Mutations at the interface of a nanobody designed against aspartate racemase

The target was aspartate racemase from a Thermotogota bacterium, an enzyme that interconverts L- and D-aspartate. The binding site was a largely helical surface with short stretches of loop, and the binder was a nanobody (VHH) of 122 residues. All structures and binding effects described here were computed, not measured.

Target sequence: MKILGVIGGMGPLATCEFYRRLIEKTPAQRDQDHIHVIIDSYPQIPDRTAHLLGKGEDPLPYLIESARRLRDAGAEVLCMPCNTAHAFFEDLAPSVDIPILNMIELTMEHVAQFSRSAVILATDGTIASGVYQKAAKKQGLLLHELHPKLQKKLMEVIYTIKSGELTRGKDEIRNIIELHKDETLIAACTEISIVTQGMKGIVDAMDILVEHVISTCLS

Starting nanobody sequence: QVQLQESGGGLVQAGGSLRLSCAASGRIDSNYAMGWFRQAPGKEREFVAAVLVSSGSTYNADSVKGRFTISRDNAKNTVSLQMNSLKPEDTAVYYCAARNLAHYRSGDDNYWGQGTQVTVSS

Computed backbone of the complex, before any changes:
Amino acid sequence: MKILGVIGGMGPLATCEFYRRLIEKTPAQRDQDHIHVIIDSYPQIPDRTAHLLGKGEDPLPYLIESARRLRDAGAEVLCMPCNTAHAFFEDLAPSVDIPILNMIELTMEHVAQFSRSAVILATDGTIASGVYQKAAKKQGLLLHELHPKLQKKLMEVIYTIKSGELTRGKDEIRNIIELHKDETLIAACTEISIVTQGMKGIVDAMDILVEHVISTCLS
Amino acid sequence: QVQLQESGGGLVQAGGSLRLSCAASGRIDSNYAMGWFRQAPGKEREFVAAVLVSSGSTYNADSVKGRFTISRDNAKNTVSLQMNSLKPEDTAVYYCAARNLAHYRSGDDNYWGQGTQVTVSS
Repeated sequence: MKILGVIGGMGPLATCEFYRRLIEKTPAQRDQDHIHVIIDSYPQIPDRTAHLLGKGEDPLPYLIESARRLRDAGAEVLCMPCNTAHAFFEDLAPSVDIPILNMIELTMEHVAQFSRSAVILATDGTIASGVYQKAAKKQGLLLHELHPKLQKKLMEVIYTIKSGELTRGKDEIRNIIELHKDETLIAACTEISIVTQGMKGIVDAMDILVEHVISTCLS
Repeated sequence: QVQLQESGGGLVQAGGSLRLSCAASGRIDSNYAMGWFRQAPGKEREFVAAVLVSSGSTYNADSVKGRFTISRDNAKNTVSLQMNSLKPEDTAVYYCAARNLAHYRSGDDNYWGQGTQVTVSS
């Protein structure tokens, strides 16, 4: 069993949801069957999209600090339940001598096993960062984005969910999902993941990360 | 390769307005943000406004929020900055940028215009 470190706090709710799903999916009959997890909930890490746009402080030093704090505390494998943070993955991963799981590459590897194409449901910042497009290209997967009008609508849905209007957000996301019912959809945003949990035809990046953490840490 | 051609700078009195325009040649895909940065003498270049190509979402620096409006014409591959209620502290060289956010650290596929002077007299 390996000790998991979570570079978290991006946002704190996403980190909480990741840990809740990790507990739920771990085959355990007693507390000692669960993975030893160290969570660094570090919401002071600067906004990833803002920095990419040229506004705001560089999040990379904070990500490195968190990774090293977790390693020094005894973590043997790290993960980041934040899509946009993976824009910094190539600079972050070599900063520590333990592996960091790449949620995005793992998600695209999974989709590529059963589909040749998918539609991504993600924030503008995640799309613009290219993290999913790069990973899809490595897999030979055709990754489609929503039509611009629908992508704008999706951003409104995400803000609705962030504001706490989960029922309205869930209703609005259903319209987008219905328009793509014959396609494989990737839920690549925490807010979308929360309201789409259990829906058929959706591959959830957070769930893929949880499954790979279990496989890695309990092997 | 992307080339950027700016227009619309000039001299204006405080409280006035200017509209900057920037035409892009070449392919701009969904990984790009198009927008404006500015540099006053003796200061570092700072972010002003951007639009994400993927959805058209816009972002403004706090110092210009409510006064500047960025827009993009997808068909003409043009980005514009409407600057209202101009202040002397808005005086700077304004640079159009088309930046590939997937290459944020390397600077590859980041393109800049030549700059256009905006001077706001008191």

Residues are numbered sequentially along each chain, not by an antibody scheme. In the starting model, the binder's CDR3 loop and framework gathered around target residues Leu52 to Lys55, while CDR1 and CDR2 reached target Asp124, Ile127, Ala128 and Glu145. Each trial made one mutation in the best design so far, called the reference.

The first trial made L101D in CDR3, where the leucine had packed against target Leu52, Leu53 and Ala128. With L101D, the binder was predicted to bind the target far less tightly. The variant could not be placed reliably on the target. A likely reason was the cost of burying a carboxylate among nonpolar side chains.

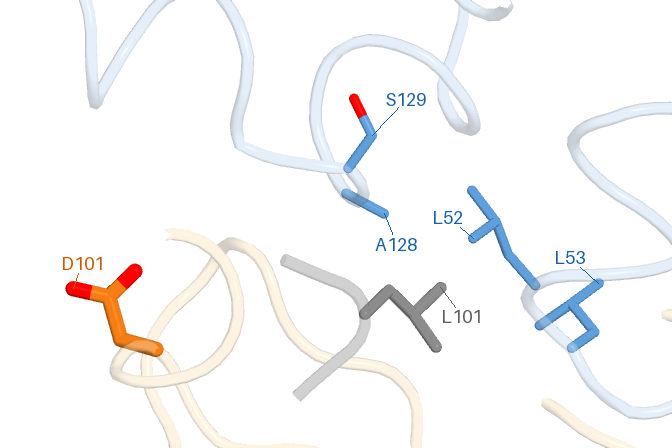
L101D overlaid on the reference pose, with the old side chain in gray, the new one in orange, and target Leu52, Leu53, Ala128 and Ser129 in blue. In every panel, a dashed line is a polar contact in that particular model; a bond that most other predictions lack is treated as absent in the text.

The second trial made A102N at the next CDR3 position, where the alanine had only grazed target Ala128, Ser129, Gly130 and Lys134. With A102N, the computed affinity for the target fell sharply. No dependable model of the complex emerged. The alanine may have sat too near the target surface to leave room for an amide.

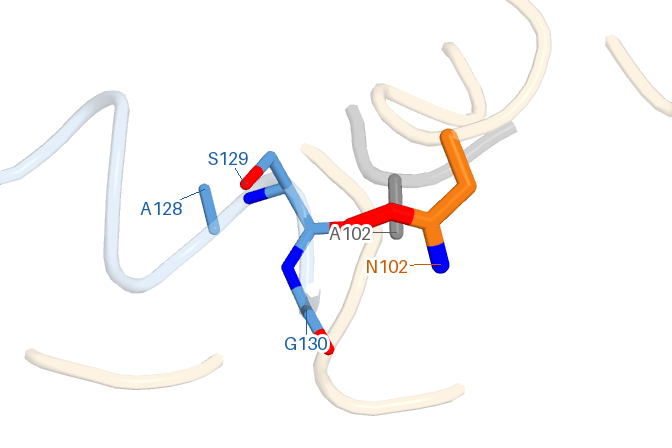
A102N beside target Ala128, Ser129 and Gly130.

The third trial, R105E, reversed the charge of a CDR3 arginine that had formed salt bridges with target Asp58 and Asp91. For the binder carrying R105E, the predicted association was strongly disfavored relative to the reference. Its binding geometry was uncertain, but a glutamate here would probably have been repelled by the aspartates that had attracted the arginine.

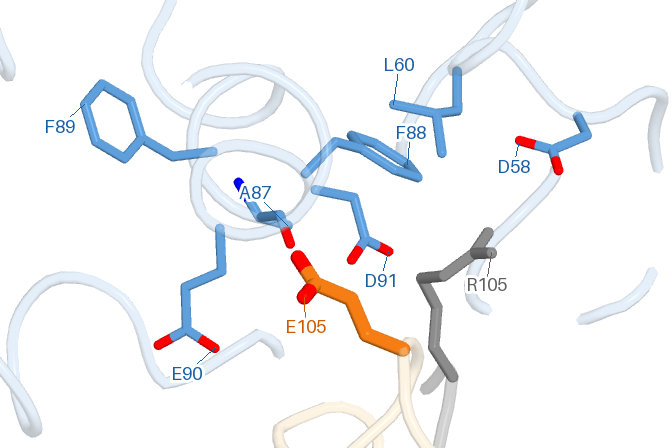
R105E with target Asp58, Phe88, Asp91 and their neighbors.

The fourth trial made S57N in CDR2, where the serine had hydrogen-bonded to target Asp124. With S57N in place, the target was predicted to be engaged about as well as by the reference. Asparagine also bonded to Asp124, suggesting that either small polar side chain could serve. The serine was retained.

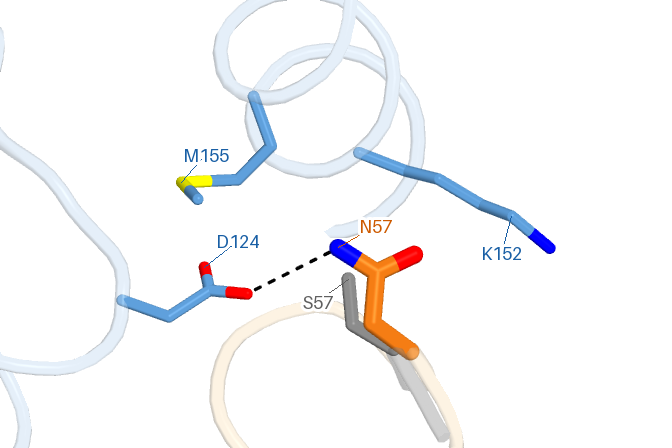
S57N with target Asp124, Lys152 and Met155.

The fifth trial made S30T in CDR1, at a serine hydrogen-bonded to target Glu145. Introduced into the reference, S30T produced a loss in modelled binding. The variant had no well-defined placement. Because threonine keeps the hydroxyl, its added methyl group may have crowded the site or altered the loop.

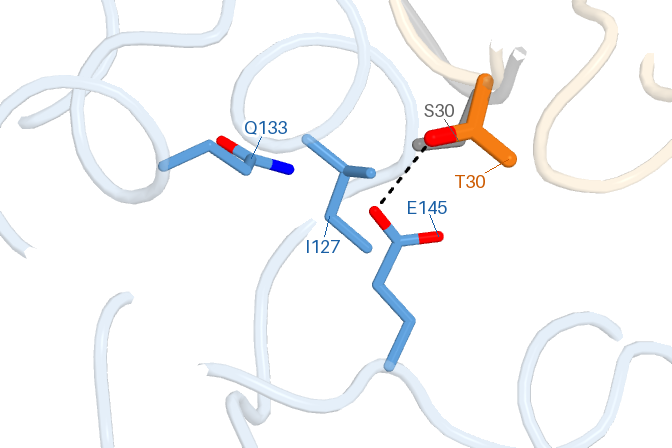
S30T with target Ile127, Gln133 and Glu145.

The sixth trial, L101V, returned to the CDR3 leucine that lay against target Leu52, Leu53 and Ala128. With L101V, the binder was expected to hold the target much less tightly. Its contacts could not be assigned with confidence. Together with L101D, this suggested that the position needed the reach and shape of leucine as well as its nonpolar character.

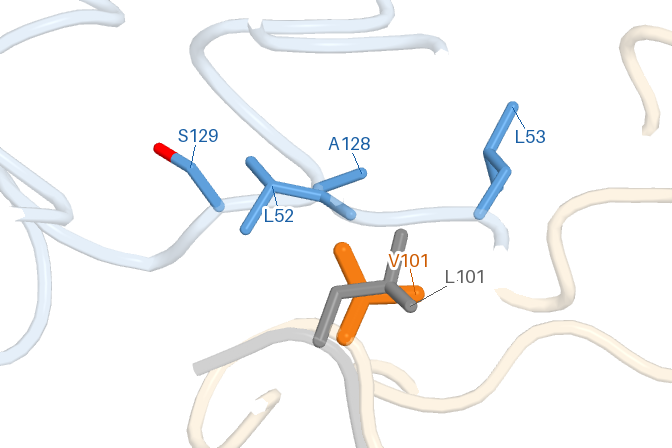
L101V with target Leu52, Leu53, Ala128 and Ser129.

The seventh trial made Y59K in CDR2, where the tyrosine had rested on target Leu53. With Y59K, the predicted affinity dropped steeply. No trustworthy bound arrangement was found. Lysine may have packed poorly on Leu53 while bringing a positive charge near target Lys55.

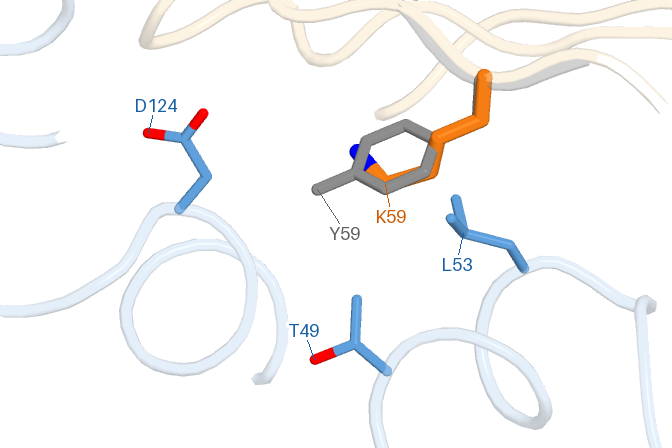
Y59K overlaid on the reference pose, with target Thr49, Leu53 and Asp124.

The eighth trial made Y104V in CDR3, where the tyrosine had contacted target Leu52 and Phe88. For the binder carrying Y104V, the computed association was favored, and this variant became the reference. Valine kept the contact with target Leu52, while binder Arg105 now packed against Phe88. Removing the large ring probably let the arginine settle more closely on the target.

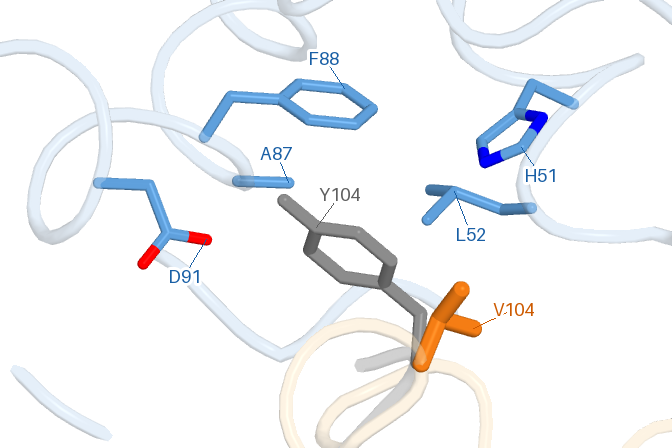
Y104V with target His51, Leu52, Ala87, Phe88 and Asp91.

The ninth trial made S30D in CDR1, where the serine in the new reference only brushed target Ala128 and Glu145. With S30D in place, the target was predicted to be engaged less well than by the reference. The aspartate lay close to Glu145, and binder Ser55 lost its contact with target Gln151. Repulsion between the carboxylates was the likely cause, and the added bulk may have mattered too, as with threonine.

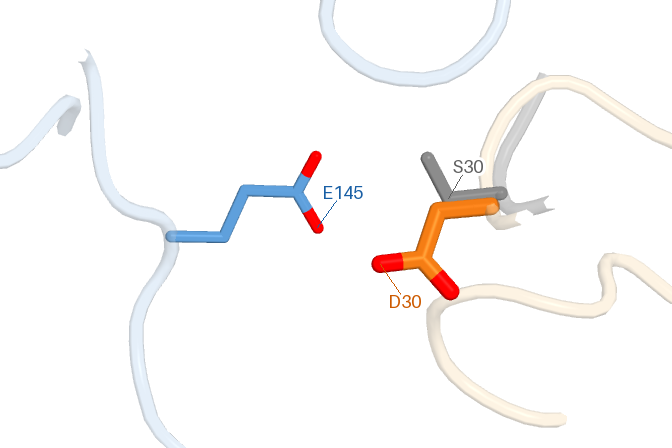
S30D beside target Glu145.

The tenth trial, R99Y, replaced a CDR3 arginine that had hydrogen-bonded to the backbone of target Leu53. Introduced into the reference, R99Y produced a large loss in predicted binding. The complex could not be modelled reliably. A rigid aromatic ring presumably could not reach the backbone as the flexible arginine had.

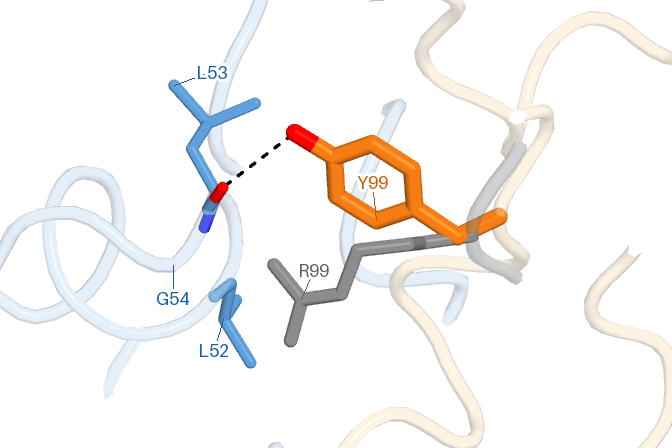
R99Y with target Leu52, Leu53 and Gly54.

The eleventh trial made A102L in CDR3, where the alanine lay in light contact with target Ala128, Ser129 and Gly130. With A102L, the binder was computed to bind far less tightly. Again there was no credible bound structure. Since polar and nonpolar replacements had both fared badly, size was the most plausible constraint.

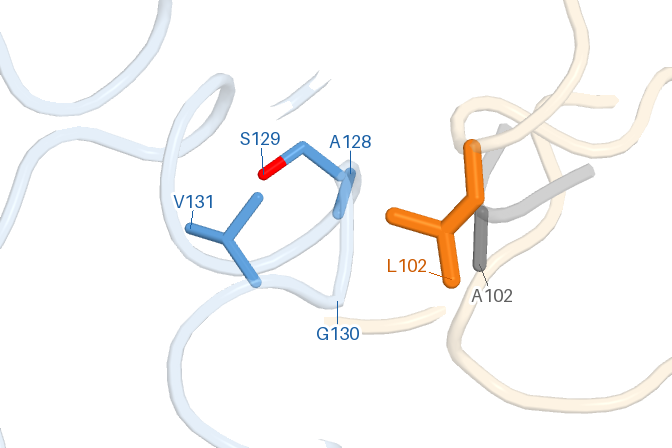
A102L overlaid on the reference pose, with target Ala128, Ser129, Gly130 and Val131.

The twelfth trial, L52F, changed the binder's own Leu52 in CDR2, which had packed against target Asp124. With L52F, the predicted affinity rose, and the mutation was carried forward with Y104V. The phenylalanine touched target Thr49, Leu53, Asp124, Gly125 and Ala128. Binder Ser54 also gained a hydrogen bond to Asp124, and binder Ser55 a contact with target Lys152. The ring appeared to fill a space between two target helices that leucine had left partly empty.

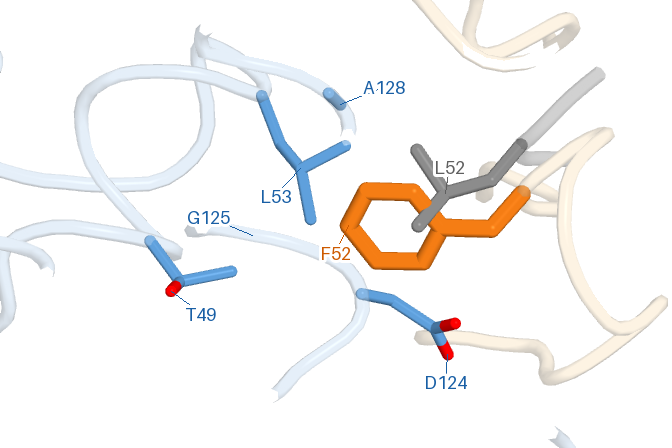
Binder mutation L52F with target Thr49, Leu53, Asp124, Gly125 and Ala128.

The thirteenth trial made V104I in CDR3, where the valine lay against target Leu52. For the binder carrying V104I, the modelled association was disfavored relative to the reference. Isoleucine touched the same residue, so the contacts did not explain the loss. The preference for valine over both isoleucine and tyrosine was consistent with limited space.

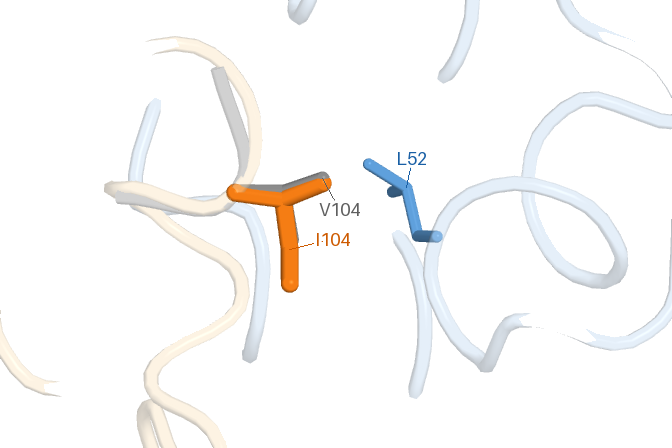
V104I beside target Leu52.

The fourteenth trial made Y59N in CDR2, where the tyrosine packed against target Leu53 and by now also hydrogen-bonded to target Tyr159. With Y59N in place, the target was predicted to be engaged better, and the variant became the reference. Asparagine kept the Leu53 contact and exchanged the Tyr159 bond for one to target Lys55. A neutral amide can accept a hydrogen bond from that lysine, whereas another lysine would tend to repel it, which may explain the contrast with Y59K.

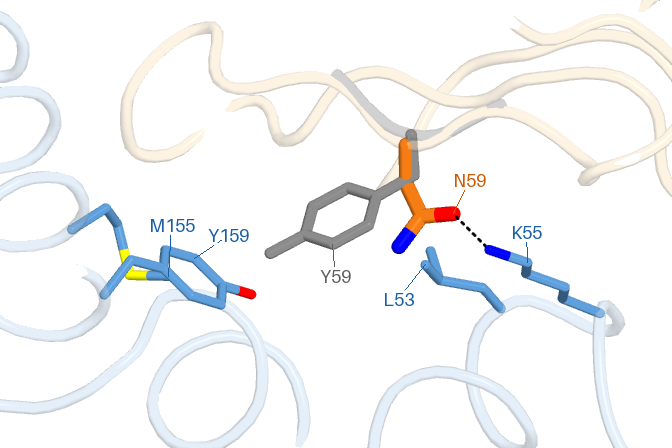
Y59N with target Leu53, Lys55, Met155 and Tyr159.

The fifteenth trial made A33V in CDR1, where the alanine had scarcely reached target Leu53. Introduced into the reference, A33V produced a loss in computed binding. Valine packed against Leu53, but binder Asn31 lost its hydrogen bonds to the backbone of target Ile127 and Ala128, and binder Val104 lost its contact with target Leu52. The extra bulk probably shifted the binder enough to cost more than the new contact supplied.

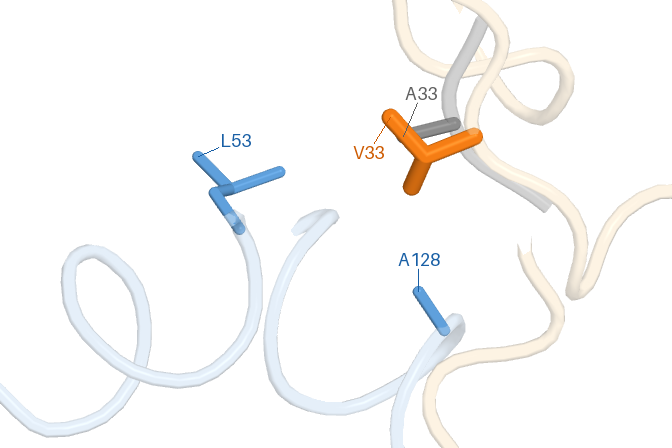
A33V with target Leu53 and Ala128.

The best design overall carried L52F/Y59N/Y104V. It was predicted to bind far better than the starting nanobody, and its interface was modelled with confidence.

Final nanobody sequence: QVQLQESGGGLVQAGGSLRLSCAASGRIDSNYAMGWFRQAPGKEREFVAAVFVSSGSTNNADSVKGRFTISRDNAKNTVSLQMNSLKPEDTAVYYCAARNLAHVRSGDDNYWGQGTQVTVSS

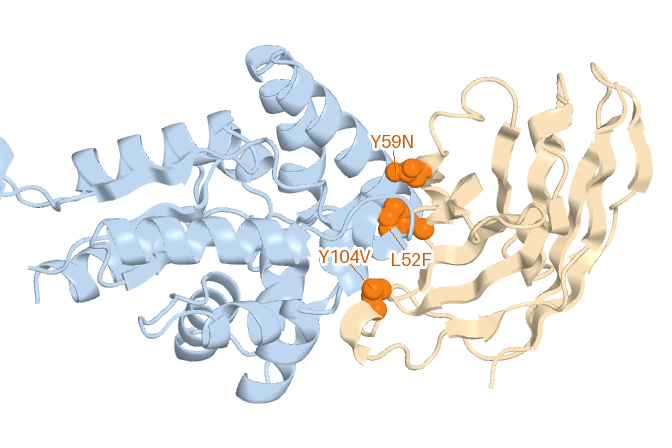
The final complex, with the target in pale blue, the binder in pale orange and the side chains of L52F/Y59N/Y104V as orange spheres.

Taken together, the predictions favored a binder that covered target Leu52, Leu53 and Ala128 with closely fitted nonpolar side chains: leucine at position 101, phenylalanine at 52 and a compact valine at 104. Framework Phe37 and Phe47, which were never varied, extended this packing around target Gly54. At the polar margins, the predictions favored binder Arg99 against the target backbone, Arg105 opposite target Asp58 and Asp91, and a neutral amide at 59 beside target Lys55. Binder serines 54, 55 and 57 bonded to target Asp124, with asparagine tolerated at 57, while binder Ser30 met target Glu145 and binder Asn31 the backbone of target Ile127 and Ala128.

The predictions disfavored acidic residues at binder positions 30 and 105, lysine at 59, tyrosine at 99, and a charged or shortened side chain at 101. They also disfavored added bulk at 30, 33, 102 and 104, so a light contact was no sign of spare room. Of the positions tried, only 52 gained predicted binding from a larger side chain.